Changes to a minibinder against a hemerythrin-like protein

A tyrosine is the most distinctive residue of this site, the one aromatic ring on a helical surface of leucines and small side chains bordered by charges. It belongs to a hemerythrin-like domain-containing protein from Chitinophagaceae, and the binder is an 80-residue helical minibinder. All structures here are modelled, and every effect on binding comes from a calculation rather than an experiment.

Target sequence: MEHSRSLQVLSWQHKEDRLKCREFLRDIQQQRDKSTIRQRIVQFWKNELQKHVDAEEAILFPFLQKHQFSYNYINVLKREHDTIRLLAERLSRNDEDYYLYKAFIKLVDQHSHFEDEIIFRKMEEDIPQHELSQLNVSMAAVTK

Starting binder: MEEVLKLFKEVKKLLPGADADKIYQVALLGVVVSKDDEFITDEELADNLGGFAAMFGFSEKQQEVIKKVFRAYLKAKREQ

Predicted complex (target, then binder):
Amino acid sequence: MEHSRSLQVLSWQHKEDRLKCREFLRDIQQQRDKSTIRQRIVQFWKNELQKHVDAEEAILFPFLQKHQFSYNYINVLKREHDTIRLLAERLSRNDEDYYLYKAFIKLVDQHSHFEDEIIFRKMEEDIPQHELSQLNVSMAAVTK
Amino acid sequence: MEEVLKLFKEVKKLLPGADADKIYQVALLGVVVSKDDEFITDEELADNLGGFAAMFGFSEKQQEVIKKVFRAYLKAKREQ
Repeated sequence: MEHSRSLQVLSWQHKEDRLKCREFLRDIQQQRDKSTIRQRIVQFWKNELQKHVDAEEAILFPFLQKHQFSYNYINVLKREHDTIRLLAERLSRNDEDYYLYKAFIKLVDQHSHFEDEIIFRKMEEDIPQHELSQLNVSMAAVTK
Repeated sequence: MEEVLKLFKEVKKLLPGADADKIYQVALLGVVVSKDDEFITDEELADNLGGFAAMFGFSEKQQEVIKKVFRAYLKAKREQ
């Protein structure tokens, strides 16, 4: 979902992550080589997704706290990140259970959707555009 | 989020002494894995959720409670 130019970097990152997740789910459904799919998912976490999760925790979550977003939303985001990290740690142990990889990818997709459709929309309603633009610059600087 | 809280509350009622954060994480995964986009039976979904519960340290008895609640959730979801 496209958002204002103020949050464009964050929204683009979620779009890329969700497209990747859909590719993985299609590959799993088509029963492509499990070893290759597993390796690609682990590399996706290590090289791309972990940076996004880290940047959100370092920059986005304090920004939401500064603007007095409901701690229920922030707690949901934190619990989803904790769950993503817990699954990612198990993927790194070369776990053979394929439902684990599928659940990880679905969780990442749902998490990105929640941020775009609920969190970012509310940010655009409640927070001045110039502060959103500053956030966007800060996020771009650490996730390049 | 509303679906996750519903499932969390049902599990919490039956496992009131269990770690609430772990119950929430299992409920989250249950809702996530139940979304349309795959050819999997409700029984297979429940078995997979039992596996997640085992991973989070729930006992076999607790796993069966979680699966039972989740099967009821899946049935209710289809009847809507």

The binder's second helix lays Leu28, Leu29, Val32 and Val33 across target Thr83, Leu87, Ala103 and Leu107. Its third helix covers target Leu86, Arg90, Tyr99 and Leu100, and the loop between the two reaches target Lys106. Each step is made on the best design so far and compared with it.

1. Glutamine 25, a second-helix residue that hydrogen bonds to target Thr83, changes to methionine. Predicted binding is weaker, so glutamine stays. Methionine rests against target Asp82 but cannot replace the hydrogen bond. Trading a matched polar contact for a nonpolar chain beside a carboxylate probably accounts for the loss.

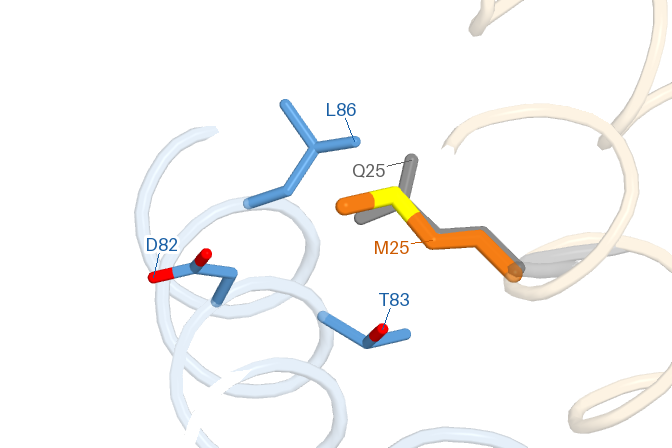
Glutamine 25 to methionine, with the old side chain gray, the new one orange, and target Asp82, Thr83 and Leu86 blue. Only one of the repeated predictions is pictured each time, with dashes for its possible hydrogen bonds; the discussion ignores those that don't recur across predictions.

2. This step pairs leucine 29 to valine with phenylalanine 52 to tyrosine. Leu29 lies against target Thr83 and Leu87, while Phe52, on the third helix, meets target Tyr99, Leu100 and Ala103. The pair is predicted to be very damaging and is dropped. No reliable binding arrangement emerges, so there are no new contacts to read. Valine may leave a gap, or the tyrosine hydroxyl may be hard to bury, but neither can be singled out.

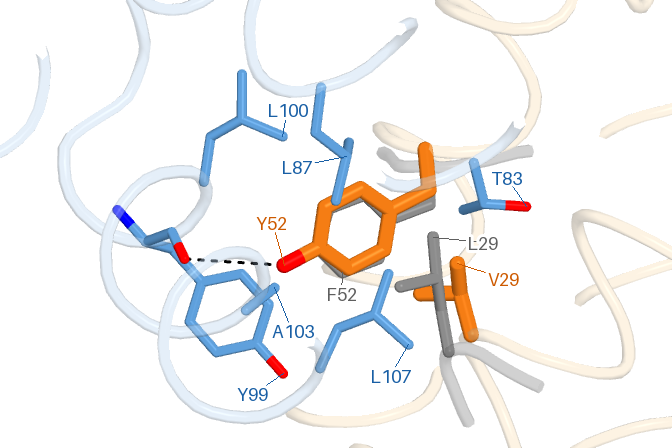
Leucine 29 to valine and phenylalanine 52 to tyrosine, near target Thr83, Leu87, Tyr99 and Ala103.

3. Glycine 51, on the third helix and only grazing target Tyr99, becomes lysine. The design is predicted to bind better, and lysine is carried forward. It forms a salt bridge with target Asp97, although binder Met55 loses touch with target Leu100. The charge pair is a plausible reason for the gain, and replacing a flexible glycine may also steady the helix.

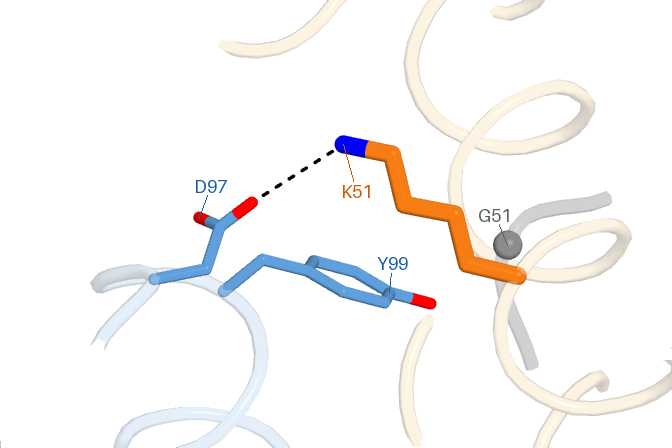
Glycine 51 to lysine, with target Asp97 and Tyr99.

4. Phenylalanine 52 changes to leucine, removing a ring that now contacts target Leu87, Tyr99, Leu100 and Ala103. Predicted binding is stronger, making this the best design so far. Leucine keeps only the Tyr99 contact, while binder Met55 regains target Leu100. Perhaps the smaller side chain lets its neighbours settle more comfortably, since touching more residues need not mean fitting better.

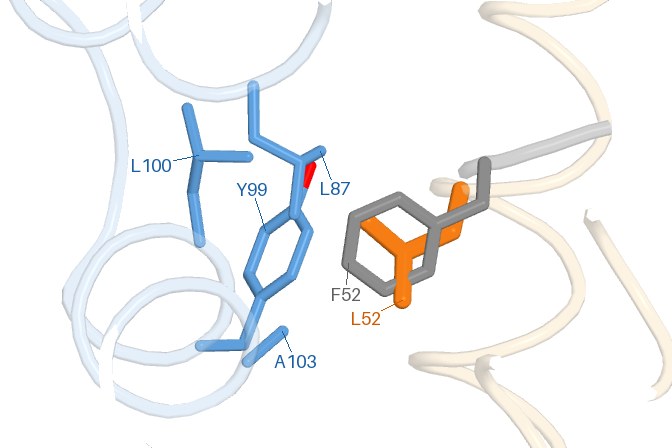
Phenylalanine 52 to leucine, among target Leu87, Tyr99, Leu100 and Ala103.

5. Two loop changes come together, aspartate 37 to glutamate and isoleucine 40 to glutamine. Asp37 by now forms salt bridges with target Lys102 and Lys106, and Ile40 has no lasting contact. The combination is predicted to be helpful, and both are kept. Glu37 bridges the same lysines, Gln40 brushes target Lys102, and binder Leu52 picks up target Ala103. A longer acid may reach more easily, or a polar residue may suit position 40, but the step cannot separate these ideas.

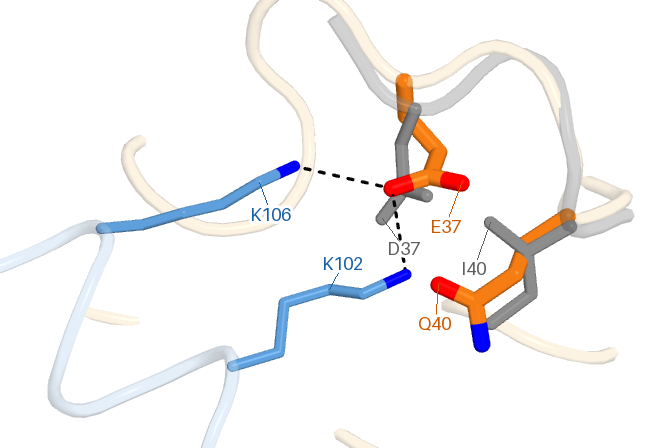
Aspartate 37 to glutamate and isoleucine 40 to glutamine, beside target Lys102 and Lys106.

6. Glutamate 37, the partner of target Lys102 and Lys106, changes to alanine. Predicted binding is much weaker, and glutamate remains. Alanine makes no stable contact, and binder Leu28 and Leu29 slip off target Thr83 and Leu87, respectively. The acid appears to tether the loop to this positive patch, which may also help seat the second helix.

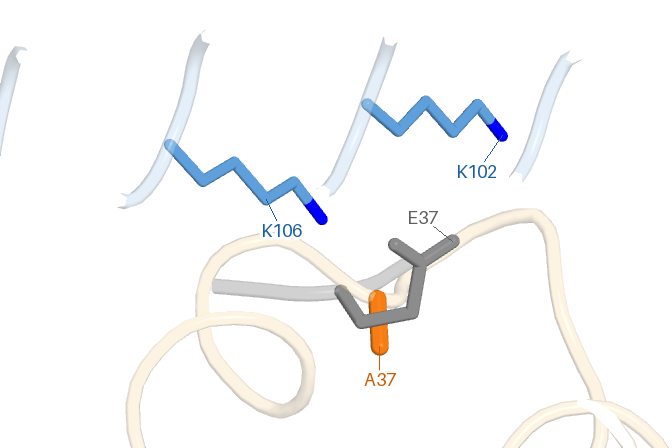
Glutamate 37 to alanine, beside target Lys102 and Lys106.

7. Leucine 52, in contact with target Tyr99 and Ala103, goes back to phenylalanine. This is predicted to bind far worse, so leucine stays. The ring touches the same residues, but binder Glu37 loses its salt bridges and Val33 its backbone hydrogen bond to target Lys106. In agreement with step 4, extra bulk here seems to disturb the fit elsewhere.

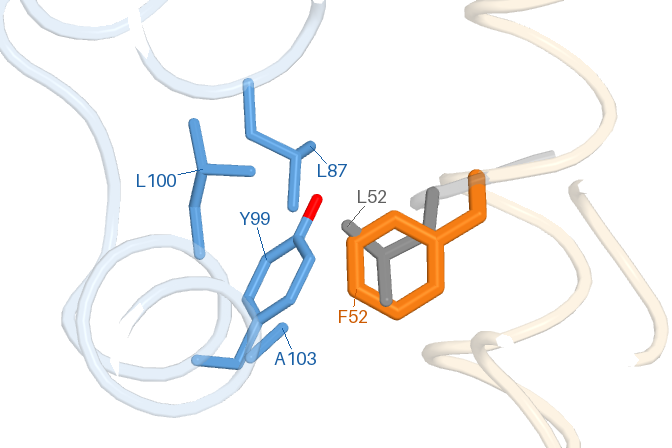
Leucine 52 to phenylalanine, among target Leu87, Tyr99, Leu100 and Ala103.

8. Leucine 29, which sits on target Thr83 and Leu87, becomes phenylalanine. The change is predicted to be severely harmful and is discarded. As in step 2, the modelled binder finds no dependable placement. A rigid ring may be too large for the middle of the interface, though there are no contacts to confirm it.

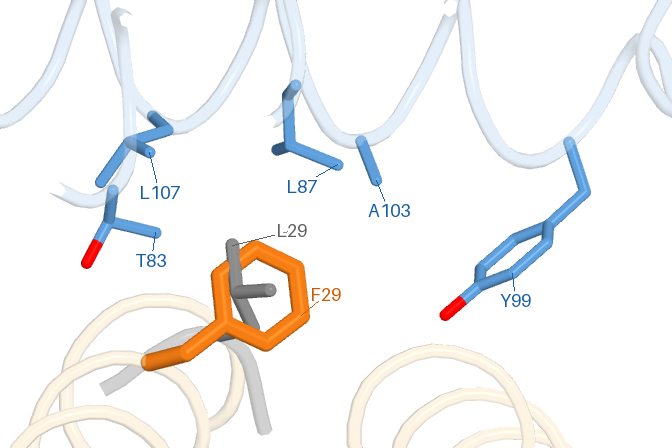
Leucine 29 to phenylalanine, with target Thr83, Leu87, Tyr99, Ala103 and Leu107.

9. Aspartate 47 changes to glutamate at a third-helix position with no persistent target contact. Predicted binding is weaker, and aspartate is retained. Glutamate does not engage the target either, and the backbone hydrogen bond between binder Val33 and target Lys106 disappears. The local contacts do not explain this result.

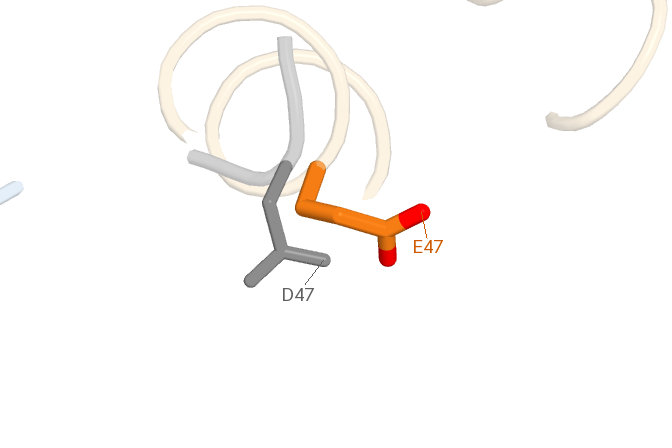
Aspartate 47 to glutamate, with no target residue near enough to draw.

10. Leucine 28, nestled against target Glu80, Thr83 and Leu107, changes to tyrosine. The design is predicted to bind much worse and is set aside. Tyrosine hydrogen bonds to Glu80 and still touches Leu107, but leaves Thr83. Binder Met1, Leu29 and Val32 also lose target Val76, Leu87 and Leu107, respectively. The larger ring probably displaces nonpolar packing that new contacts, here and through binder Gln25 and Met55, cannot make up for.

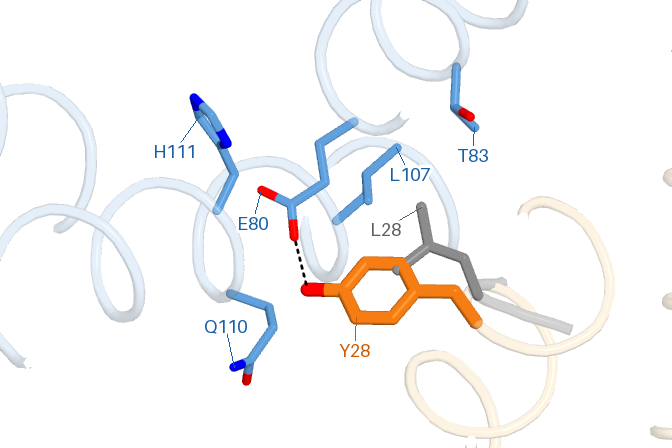
Leucine 28 to tyrosine, with target Glu80, Thr83, Leu107, Gln110 and His111.

11. Valine 32, on the second helix against target Lys106, Leu107 and Gln110, becomes leucine. This is predicted to be harmful, so valine stays. Leucine keeps those partners and binder Met55 gains target Leu86, but binder Leu28 leaves target Thr83 and Leu29 leaves target Leu87. The added carbon may prop the helix away from the surface.

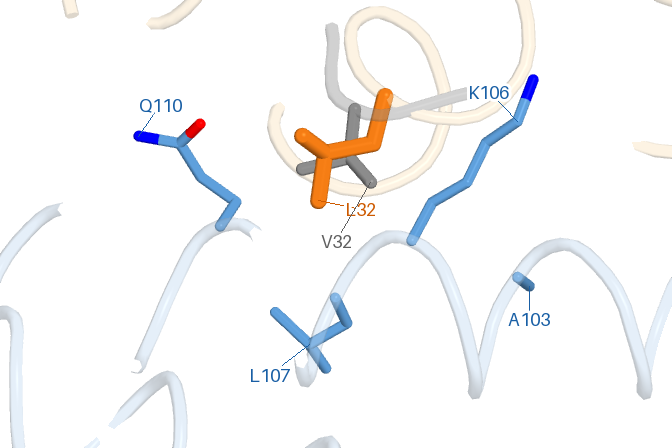
Valine 32 to leucine, with target Ala103, Lys106, Leu107 and Gln110.

12. Leucine 52 changes to glutamate where it meets target Tyr99 and Ala103. Predicted binding is far weaker, and the change is not kept. Glutamate turns to a salt bridge with target Arg90 and touches target Leu100. The loop gains contacts, but binder Gln25 and Leu29 both lose target Thr83. A charge in this largely nonpolar spot likely costs more than the salt bridge returns.

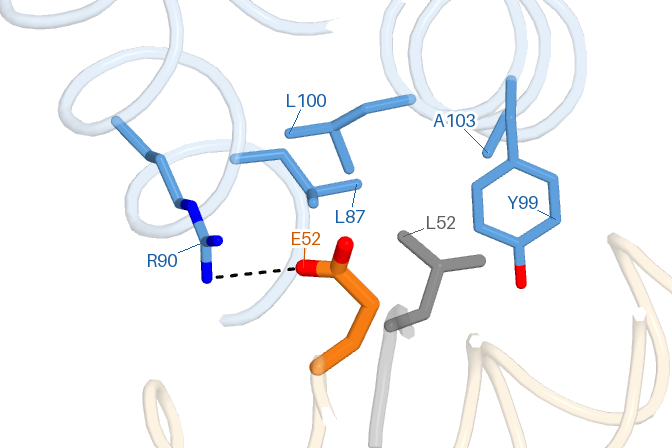
Leucine 52 to glutamate, among target Leu87, Arg90, Tyr99, Leu100 and Ala103.

13. This step combines tyrosine 24 to methionine, lysine 35 to glutamate and leucine 52 to valine. Tyr24, on the second helix, leans on target Arg79, and Leu52 on target Tyr99 and Ala103. Lys35, in the loop, hydrogen bonds to target Gln110 and, through its backbone, to Lys106. The set is predicted to be highly damaging and is dropped. Met24 keeps Arg79, Glu35 only skims Lys106, and Val52 holds Tyr99 without Ala103. Target Lys102 switches from binder Glu37 to Asp36 and Glu38. A rearranged loop may contribute, but no single change can be blamed.

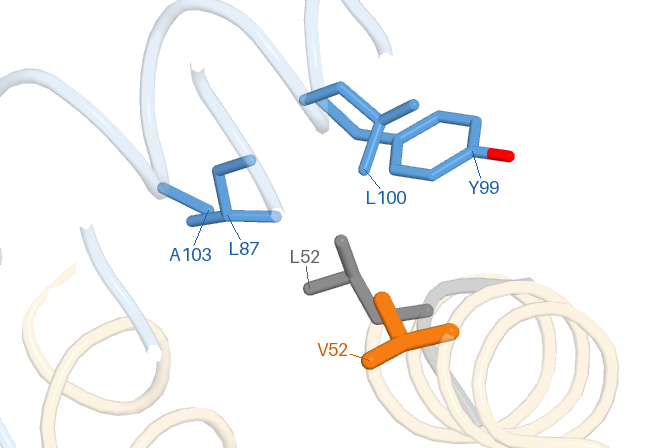
Leucine 52 to valine, among target Leu87, Tyr99, Leu100 and Ala103.

14. Glutamine 40, in light contact with target Lys102, becomes histidine. Much weaker binding is predicted, so glutamine remains. Histidine hydrogen bonds to Lys102, and binder Asp36 pairs with that lysine too. However, binder Val33 and Lys35 lose their backbone hydrogen bonds to target Lys106, and Leu29 loses target Leu87. The loop seems to gain its hold on Lys102 at the expense of a more valuable arrangement around Lys106.

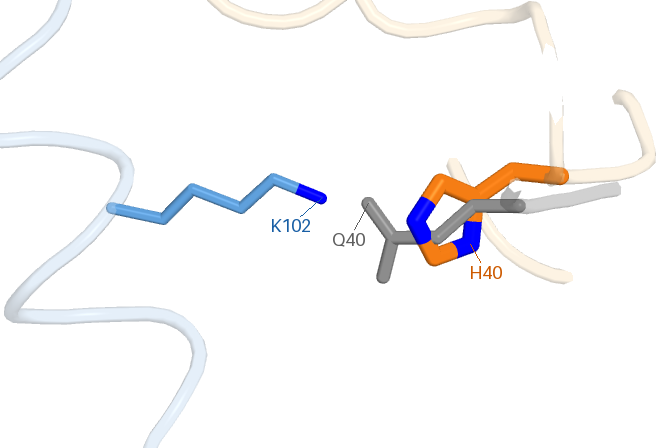
Glutamine 40 to histidine, beside target Lys102.

15. Here the changes are valine 33 to isoleucine, phenylalanine 56 to valine and lysine 68 to glutamate. Val33 touches target Ala103 and bonds through its backbone to Lys106. Phe56, on the third helix, covers target Leu86, and Lys68, on the fourth, has no regular partner. The design is predicted to bind far worse, and none of the changes is adopted. Ile33 shifts to target Tyr99, Val56 hardly reaches Leu86, and binder Gln25, Leu29 and Glu37 all give up contacts. Either interface change could be responsible, and an effect of the charge reversal cannot be excluded.

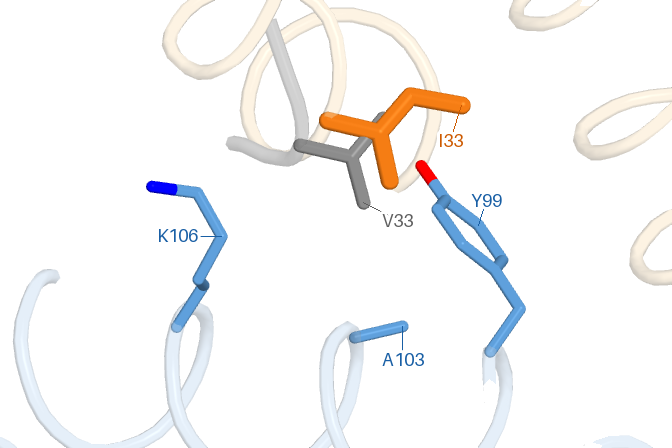
Valine 33 to isoleucine, with target Tyr99, Ala103 and Lys106.

16. Phenylalanine 56 to valine is now made alone, replacing the ring on target Leu86. It is predicted to be very harmful, leaving the best design so far unchanged. Valine scarcely reaches Leu86, and despite some gains elsewhere, binder Leu29, Val32 and Val33 lose target Leu87, Gln110 and Ala103, respectively. With these neighbours, shortening the side chain probably leaves Leu86 poorly covered.

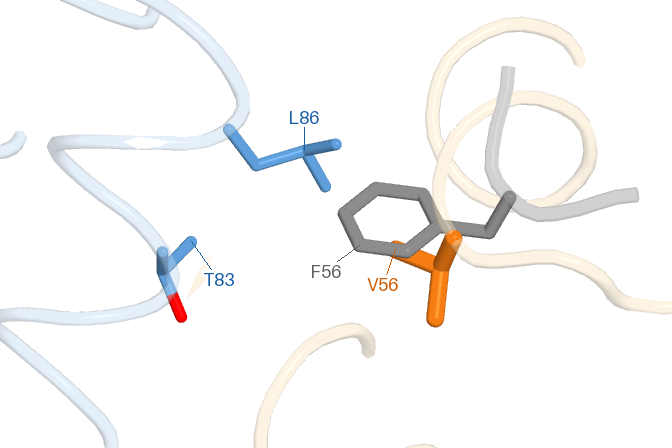
Phenylalanine 56 to valine, with target Thr83 and Leu86.

17. Lysine 51, which in the best design so far lies along target Tyr99, changes to valine. Predicted binding is much weaker, and lysine stays. Valine only grazes target Asp97, binder Val33 picks up Tyr99, and binder Asp21 loses its salt bridge to target Arg79. A short, branched side chain probably cannot match lysine's reach across the ring, and it is also less suited to a helix.

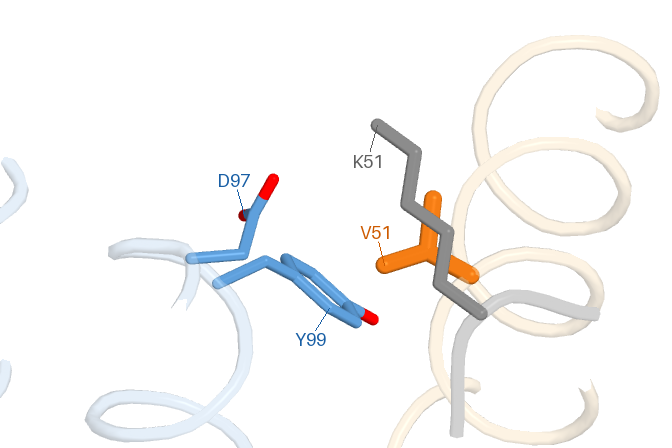
Lysine 51 to valine, with target Asp97 and Tyr99.

18. Lysine 51, still against target Tyr99, next changes to proline. This is predicted to be strongly damaging and is rejected. Proline makes only glancing contact with target Asp97. Binder Met55 gains target Leu86, while binder Leu28 and Leu29 come off target Thr83 and Leu87, respectively. Besides giving up the Tyr99 contact, proline lacks a backbone amide hydrogen and may distort the helix.

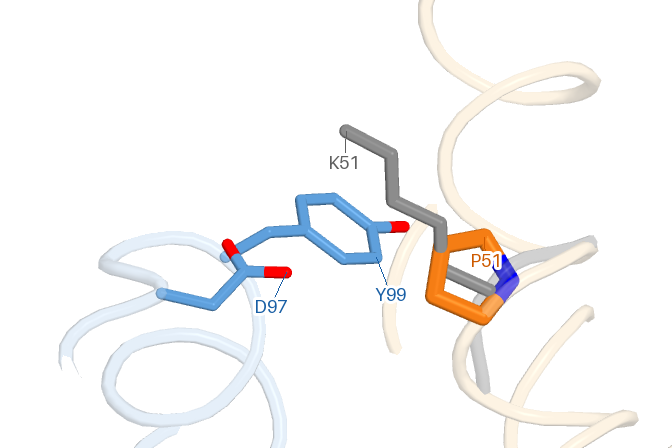
Lysine 51 to proline, with target Asp97 and Tyr99.

19. The third helix receives asparagine 48 to aspartate, methionine 55 to isoleucine and phenylalanine 56 to valine. On the target, Asn48 touches Tyr99, Met55 touches Arg90 and Leu100, and Phe56 touches Leu86. The combination is predicted to be advantageous, and all three are kept. Asp48 stays on Tyr99, Ile55 spans Leu86, Arg90 and Tyr99, and Val56 again hardly meets Leu86. Binder Gln40 gains a hydrogen bond to target Lys102, while binder Asp21, Leu29 and Val32 lose target Arg79, Leu87 and Gln110, respectively. Since Val56 alone is very harmful in step 16, one or both companions must compensate. Ile55 taking over Leu86 is plausible, but its effect is not separated from that of Asp48.

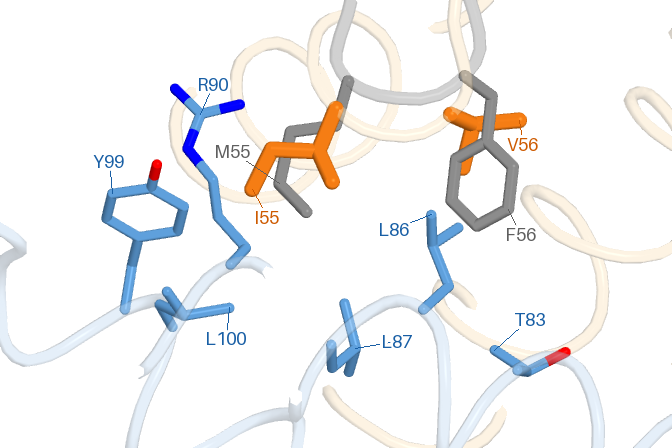
Methionine 55 to isoleucine and phenylalanine 56 to valine, near target Leu86, Arg90, Tyr99 and Leu100.

The design from step 19 is the best overall and is predicted to bind far better than the start. It carries aspartate 37 to glutamate, isoleucine 40 to glutamine, asparagine 48 to aspartate, glycine 51 to lysine, phenylalanine 52 to leucine, methionine 55 to isoleucine and phenylalanine 56 to valine.

Final binder: MEEVLKLFKEVKKLLPGADADKIYQVALLGVVVSKDEEFQTDEELADDLGKLAAIVGFSEKQQEVIKKVFRAYLKAKREQ

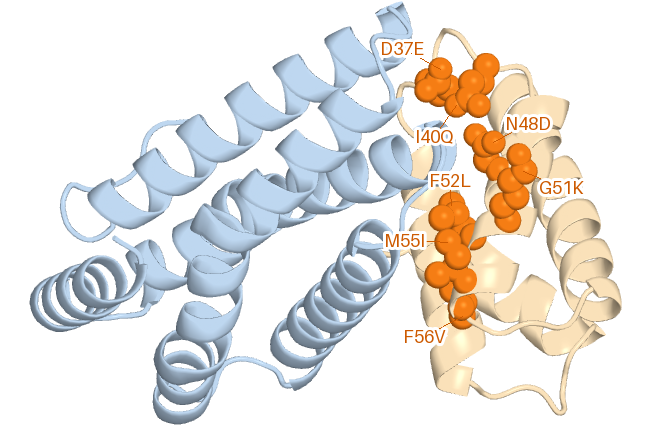
The final complex, with the target pale blue, the binder pale orange, and side chains that differ from the start as orange spheres.

Against this target, the predictions favor modestly sized aliphatic side chains in the centre. Binder Leu28, Leu29, Val32 and Val33 cover target Thr83, Ala103 and Leu107, and the enlargements tried at 28, 29 and 32 all weaken predicted binding. Beside them, position 25 does better with glutamine, which can hydrogen bond to target Thr83, than with methionine.

In the loop, the predictions favor an acid at 37 for target Lys102 and Lys106, along with the backbone hydrogen bonds from binder Val33 and Lys35 to Lys106. Glutamine is preferred to histidine at 40. As His40 and Tyr28 both suggest, a new hydrogen bond is a poor trade when it unseats established contacts.

Around target Tyr99, the predictions favor a long, helix-friendly lysine at 51 over glycine, valine or proline, and leucine at 52 over phenylalanine or glutamate. Target Leu86 appears to need nonpolar cover from binder position 55 or 56, so a small residue at 56 is best avoided unless accompanying changes make up for it.